# Interface changes in a minibinder against molybdenum cofactor guanylyltransferase

The target is molybdenum cofactor guanylyltransferase from *Histophilus somni*.

Target sequence: MATTISAVILAGGQAKRMAGLDKGLQLLQGKPLYQHCLQRLTNQVSSISINANRHQAIYQQSGVEVFGDELEDFQGPLSGILTALERANTDFVLFVPCDSPFLPLNLCEKLQSAVENSKSLLAYANDGEREHPAFSLLSTQLKLPLRVYLQSGHRQMLQFFRQHKAISVDFSLQKQAFVNMNTLQDIEKYQNIYA

Starting binder: MSELRRRLREVAEEYGEELVREPEDLERLRRVFERLKEEAVRQGASGRQMRRLRRKERYVMEDIRENPDFIRLIRAELRAFLRSF

Co-folded model of the target and the binder:
């Protein structure tokens, strides 16, 4: 039986707002950031959903499933990741942030190879300079350990990843793929390059 | 579908397209959230469920304040929220 993988675009959390809208809804070259992510994931996984706690009706116009965090008491990206793992019907779930419109087209392939070769439950990307844990592939077997981790008051992604012997996968030849849009200035930089 | 979720959805559907004019629509929306909270209490919602509901109210009001046109999507937004409540 082949390993099954779905993807989730992480668009949740209060810190993801710019100009009065969720970061994922900001436009890059006329298209919302999350739609750039969706487009680049389409041929990498069998299904894609969006984790969002605000503007769910707008994200639903994409036609993919949209879900909010089940646990409102926890903050940060691991809350959405836990909800995704608990909802998933696949062996692994691929996670990407909504603010990385240039994510690698071979992201899933490389992370999957890493977990299969090492018999690991968890892999994430690095760009040769920085760790990018929001670009990660997690086994759904991790849902209970993750729930316990969050309920104990912890929330740091890399701490959880290290506790579960995560594989850091080198994407240094694709470093520009990990550019994220944290501010309006970041987005503006890429609007003008091709205008 | 649980009785709590069913009842909350009925309350939310009460406020349809007629709620698109700004000042009056916001006051009606506040009343919708008050009714949602009242119904959730009556149906025995947990403290966690009440916190989810209050947090959603805060998010919706903030989102409308910053982008007033969002009120036109409020029925769809509440429907999406309550699907997993």
């Amino acid at each position: 039986m082949a390993t099954t993988i779905s993807a989730v675009i992480l668009a949740g959390g209060q810190a993801k707002r710019m100009a009065g809208l969720d970061k994922g809804l900001q436009l890059l070259q006329g298209k919302p950031l999350y739609q750039h992510c969706l487009q680049r994931l389409t041929n990498q996984v069998s299904s894609i959903s969006i984790n969002a706690n605000r503007h769910q009706a707008i994200y639903q116009q994409s036609g993919v499933e949209v879900f909010g965090d089940e646990l409102e008491d926890f903050q940060g990206p691991l809350s959405g990741i836990l909800t995704a793992l608990e909802r998933a019907n696949t062996d692994f779930v691929l996670f990407v942030p909504c603010d990385s419109p240039f994510l690698p087209l071979n992201l899933c392939e490389k992370l999957q190879s890493a977990v299969e070769n090492s018999k690991s439950l968890l892999a994430y990307a690095n760009d040769g300079e920085r760790e990018h844990p929001a670009f990660s592939l997690l086994s759904t077997q991790l849902k209970l350990p993750l729930r316990v981790y969050l309920q104990s008051g912890h929330r740091q992604m890399l701490q959880f990843f290290r506790q579960h012997k995560a594989i850091s996968v080198d994407f240094s030849l694709q470093k520009q793929a990990f550019v994220n849009m944290n501010t309006l200035q970041d987005i503006e930089k890429y609007q003008n390059i091709y205008a | 579908m649980s009785e709590l979720r069913r009842r909350l959805r009925e309350v939310a559907e009460e406020y349809g397209e007629e709620l698109v004019r700004e000042p009056e629509d916001l006051e009606r929306l506040r009343r919708v959230f008050e009714r949602l909270k009242e119904e959730a209490v009556r149906q025995g919602a947990s403290g966690r469920q009440m916190r989810r509901l209050r947090r959603k109210e805060r998010y919706v009001m903030e989102d409308i304040r910053e982008n007033p046109d969002f009120i036109r999507l409020i029925r769809a937004e509440l429907r999406a929220f309550l699907r997993s409540f």

Every structure and outcome described here is computed, and none is measured.

## Helix 4 and the supporting helices

The predicted outcome of Arg9Tyr+Lys37Arg+Ala76Pro is no real change in binding, so the starting design remains the reference, meaning the best design so far, from which each variant is made. Binder positions 9 and 37 make no lasting target contact, and residue 76 only grazes target Ala57 before and after. Binder Arg48 gains a salt bridge to target Glu70, while binder Arg55 and Phe81 lose hydrogen bonds, changes that may offset one another.

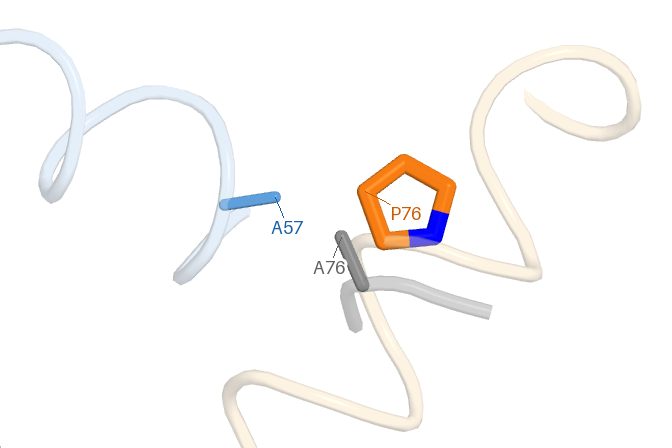
Ala76Pro is shown beside target Ala57, with the old side chain gray, the new one orange and the target blue. Here and below, any dashes link polar atoms that lie close in one sampled model; a bond that most other predictions lack is treated as absent in the text.

For Asp63Glu+Glu77Leu, the computed verdict is strongly detrimental. In the reference, binder Asp63 forms a salt bridge with target Arg54, and binder Glu77 hydrogen-bonds to the backbone of target His55, Gln56 and Ala57. The variant cannot be placed reliably on the target. Leucine's side chain cannot make those hydrogen bonds, and the longer glutamate may misalign the salt bridge, so either swap could be responsible.

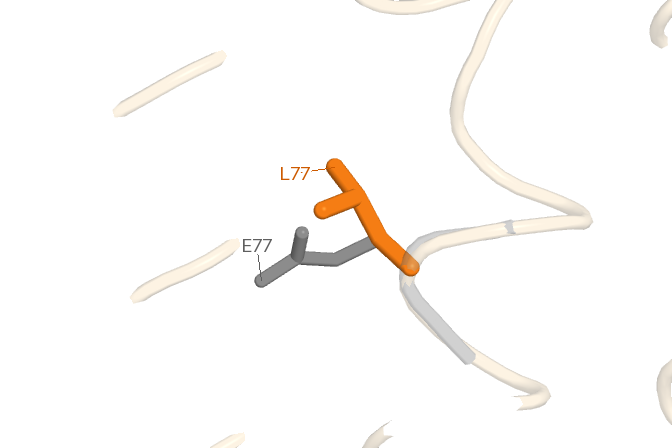
Glu77Leu is shown with the old binder laid onto the new pose.

Consider Glu24Gly+Arg31Glu. Relative to the reference, predicted affinity is greatly lowered, and no convincing complex emerges. Neither original binder residue, in a loop and helix 2 respectively, holds onto the target, so the contacts do not explain the loss.

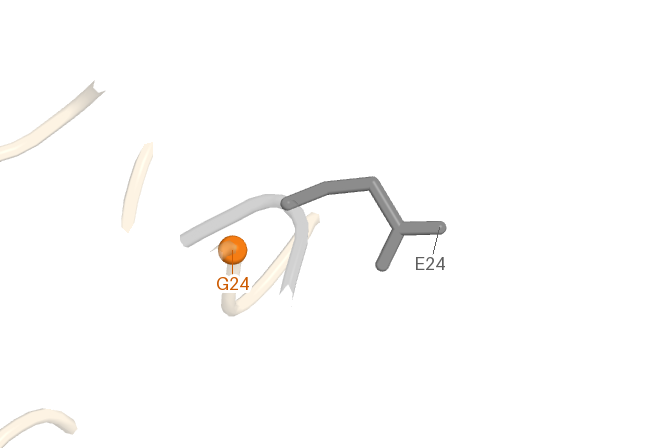
Glu24Gly is shown with no target residue near enough to draw.

Computed binding for Ala12Leu+Glu22Asp+Lys37Arg+Leu82Phe is much weaker. All four binder positions lack stable target contacts in the reference, yet the variant's placement becomes uncertain. Larger side chains at 12 and 82 might disturb the binder's own packing, although the contacts offer no evidence for this.

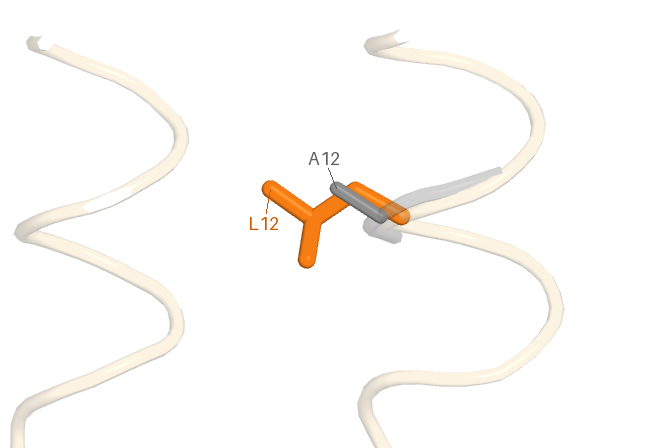
Ala12Leu is shown with the old binder superimposed on the new pose.

## Helices 3 and 4 along the target surface

Predicted binding strength for Lys37Arg+Arg52Leu is higher than for the reference, and both swaps are carried forward. Binder residue 37 still makes no lasting contact, while Leu52 rests against target Glu72 as the arginine did. That arginine formed no salt bridge there, so a compact nonpolar group may be enough to cover the glutamate's carbon chain. Neither swap is isolated, however.

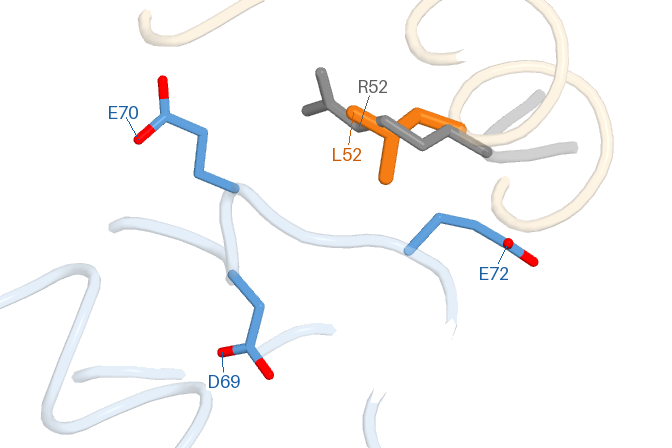
Arg52Leu is shown with target Asp69, Glu70 and Glu72.

Variant Arg31Glu+Val41Ala+Ala76Pro has a modelled affinity similar to that of the reference, which stays unchanged. Binder positions 31 and 41 remain off the interface, and Pro76 brushes target Ala57 but no longer Gln60. Binder Tyr59 gains a hydrogen bond to target Gln14, perhaps balancing losses that include the salt bridge from binder Asp63 to target Arg17.

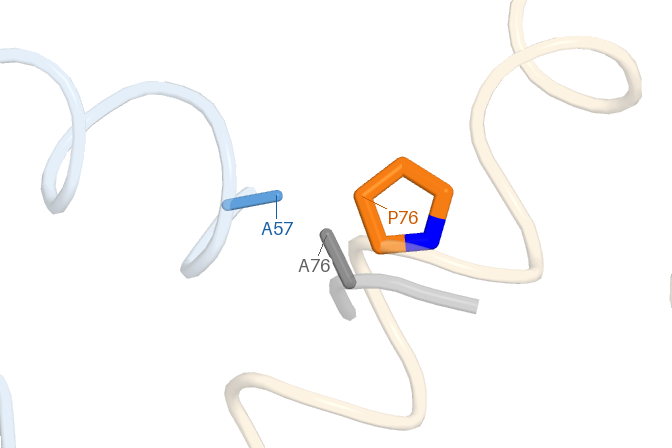
Ala76Pro is shown next to target Ala57.

The expected outcome of Val41Ala+Ala76Pro is a loss of binding. Binder Pro76 again only brushes target Ala57. Despite some new polar contacts from helix 3, binder Glu66 leaves target Gly20, and binder Phe81 loses its backbone hydrogen bond to target Gln56. This variant differs from the previous one only in lacking Arg31Glu, which suggests that Glu31 helps indirectly in this background, even though it accompanied a large loss earlier.

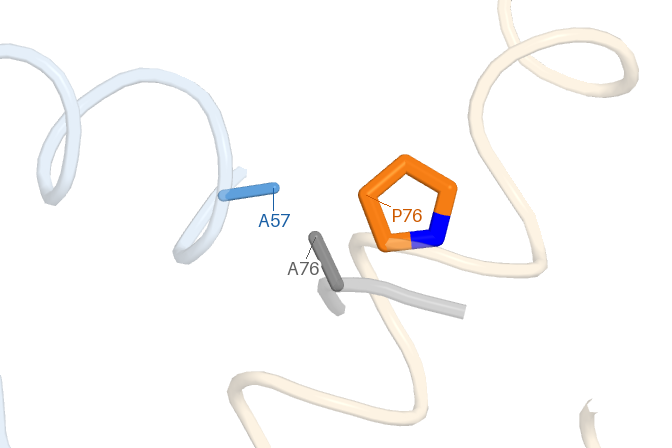
Target Ala57 is drawn alongside the Ala76Pro swap.

On Tyr59Trp+Phe70Glu+Leu73Ala+Glu77Leu, the predicted verdict is severely detrimental, with no dependable bound arrangement. In the reference, binder Tyr59 lies against target Asn53 and Arg54, while binder Phe70 and Leu73 cover target Ile58. The swaps enlarge the first side chain, put a charge beside the isoleucine, shorten its other partner and remove Glu77's hydrogen-bonding group. Any of these could contribute.

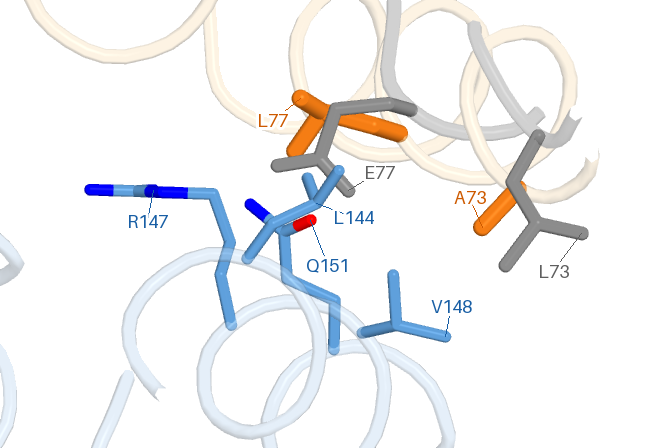
Glu77Leu and Leu73Ala are shown with target Leu144, Arg147, Val148 and Gln151, the old binder laid onto the new pose.

## Helix 3 and the scaffold behind it

Consider next Gly16Thr+Glu24Gly+Arg28Lys. Predicted affinity is raised, and this variant becomes the reference. None of these binder positions engages the target before or after, and binder Glu66 loses its contact with target Gly20, so the interface does not explain the gain. Replacing a flexible glycine may steady helix 1. The result also shows that Glu24Gly is tolerated with these partners.

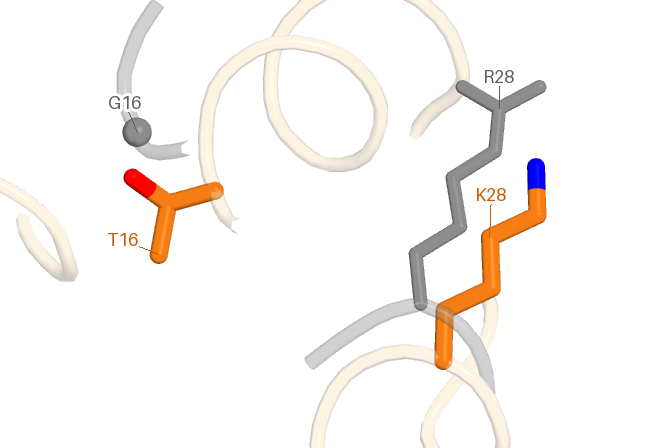
Gly16Thr and Arg28Lys are shown with no target residue close enough to draw.

For Thr16Gly+Leu52Arg+Arg65Glu+Phe70Tyr, computed binding is far weaker. Binder positions 16 and 65 stay off the interface, while the restored Arg52 lies against target Glu70 instead of Glu72. Binder Tyr70 keeps the contact with target His55, but both it and binder Leu73 lose target Ile58. The added hydroxyl may suit this nonpolar patch poorly, although the reversal of two retained swaps could matter as much.

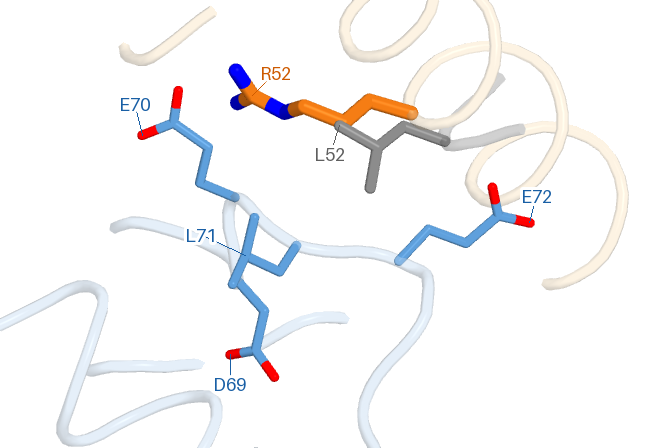
Leu52Arg is shown with target Asp69, Glu70, Leu71 and Glu72.

Modelled binding strength for Gln43Asn+Arg55Ala+Lys56Tyr+Asp63Glu is far lower than for the reference, and the binder finds no trustworthy position. Binder Gln43 has no lasting contact to lose, but binder Arg55 and Lys56 both hydrogen-bond to target Asn53 in the reference, with Lys56 also reaching target Gln56. Alanine lacks that reach, and tyrosine lacks lysine's flexibility and charge. Asp63Glu features in another large loss, again without being isolated.

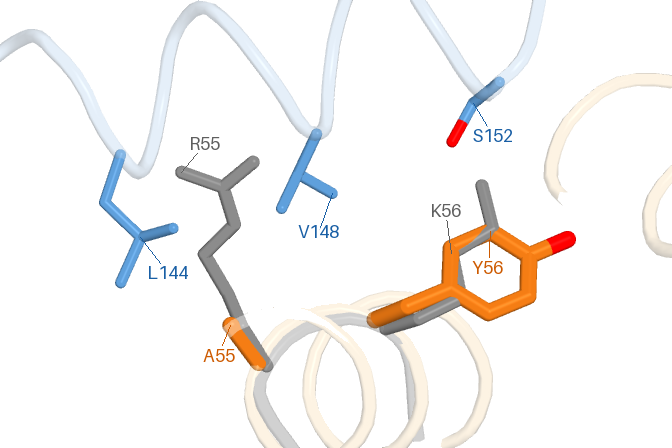
Arg55Ala and Lys56Tyr are shown with target Leu144, Val148 and Ser152, the old binder overlaid on the new pose.

Variant Tyr15Arg+Val41Ala has a predicted affinity close to that of the reference and is not retained. Neither binder position engages the target before or after. New hydrogen bonds join binder Arg55 to the backbone of target Asp69 and binder Arg83 to target Gln60, with no apparent net benefit.

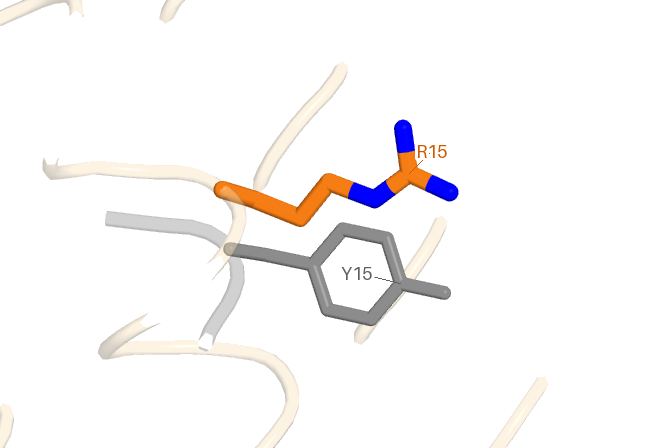
Tyr15Arg is shown with no target residue within drawing range.

## Helix 4 opposite target Gln56 and Ala57

The computed outcome of Arg48Tyr+Glu77Tyr+Ala80His+Arg83Ser is a large loss of binding, leaving no credible complex. Removing binder Arg48 could relieve repulsion from target Arg147, but any such benefit is outweighed. Tyrosine probably cannot reproduce binder Glu77's hold on the target backbone, and histidine may crowd the space where binder Ala80 skims target Gln56 and Gln60. Binder Arg83 has only a glancing contact with target Gln60 to lose.

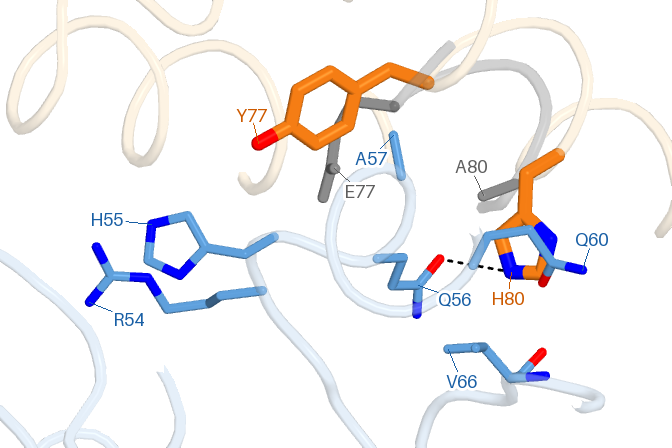
Glu77Tyr and Ala80His are shown with target Arg54, His55, Gln56, Ala57, Gln60 and Val66.

For Tyr15Arg+Ala76Pro, the predicted effect is inconsequential, and the reference stands. Binder residue 15 stays clear of the target. Binder Pro76 now settles against target Ala57, which alanine only grazed, and binder Glu66 gains packing against target Arg17. These additions appear too modest to matter here.

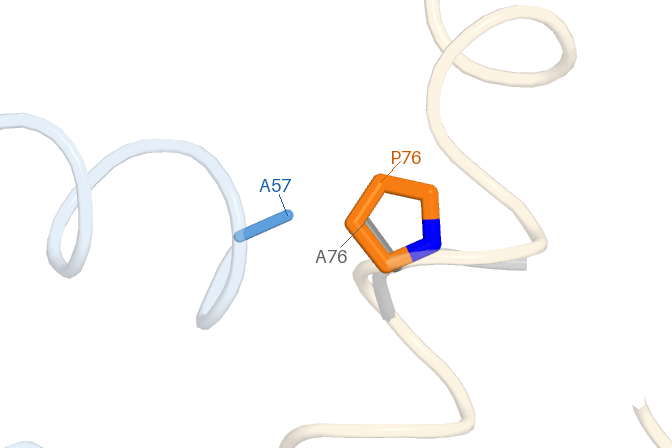
The Ala76Pro swap is drawn with target Ala57.

Consider Arg9Tyr+Arg31Glu+Val41Ala+Ala76Pro. Predicted affinity is slightly raised, and all four swaps enter the reference. Only Pro76 contacts the target, fitting its nonpolar ring against target Ala57, while binder Glu66 regains target Gly20. The same proline contact brings no clear gain in the preceding variant, so the improvement may depend on the combination.

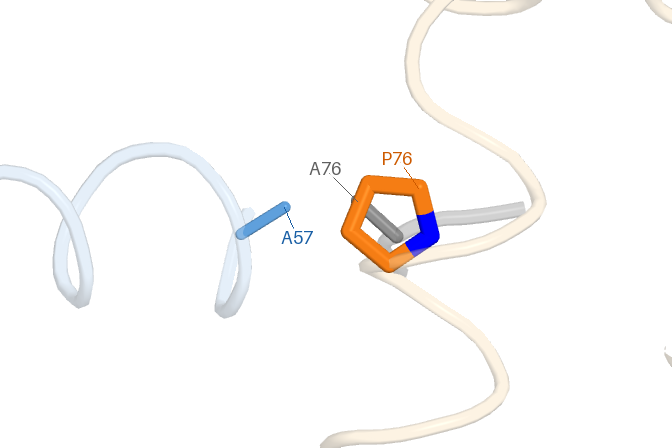
Ala76Pro is shown in close-up with target Ala57.

Computed binding for Phe81Asn+Ser84His is much weaker. Binder Phe81 hydrogen-bonds through its backbone to target Gln56, whereas Asn81 scarcely reaches target Asn53 and Gln56. Binder His84, unlike the serine, bonds to the backbone of target Gly68 and lies along target Asp69 and Glu70. Meanwhile helix 3 changes partners, and binder Arg55 loses its hydrogen bond to target Asn53. The new contacts may come at the cost of shifting the binder as a whole.

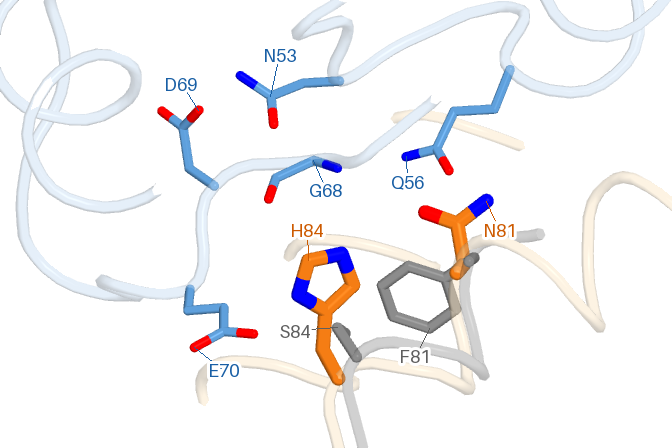
Ser84His and Phe81Asn are shown with target Asn53, Gln56, Gly68, Asp69 and Glu70.

## The interface as a whole

The best design carries Arg9Tyr+Gly16Thr+Glu24Gly+Arg28Lys+Arg31Glu+Lys37Arg+Val41Ala+Arg52Leu+Ala76Pro. It is predicted to bind far better than the starting design, and its interface is modelled with moderate confidence.

Final binder: MSELRRRLYEVAEEYTEELVREPGDLEKLREVFERLREEAARQGASGRQMRLLRRKERYVMEDIRENPDFIRLIRPELRAFLRSF

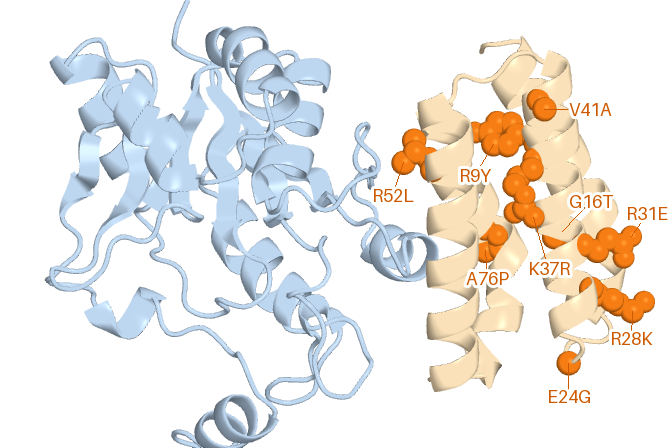
The final complex is shown with the target pale blue, the binder pale orange and side chains that differ from the start as orange spheres.

On binder helix 3, the predictions favor a charge pattern complementary to the target's loops. Arg48 and Arg51 meet target Glu70 and Glu72, with nonpolar Leu52 alongside. The long, basic side chains of binder Arg55 and Lys56 hydrogen-bond to target Asn53, and the aromatic binder Tyr59 lies over target Asn53 and Arg54. The binder's acidic Glu62, Asp63 and Glu66 pair with target Arg54 and Arg17.

On binder helix 4, they favor hydrophobic Phe70 and Leu73 over target Ile58, and a glutamate at 77 against the backbone of target His55 to Ala57. Compact residues at 76 and 80 and phenylalanine at 81 complete this face.

The predictions disfavor variants that remove the binder's carboxylate at 77, lengthen Asp63, replace the basic pair at 55 and 56, or make 70 or 81 more polar, although each of these changes comes with other swaps. Changes away from the interface accompany both gains and large losses, so they are best judged in the combination in which they will be used.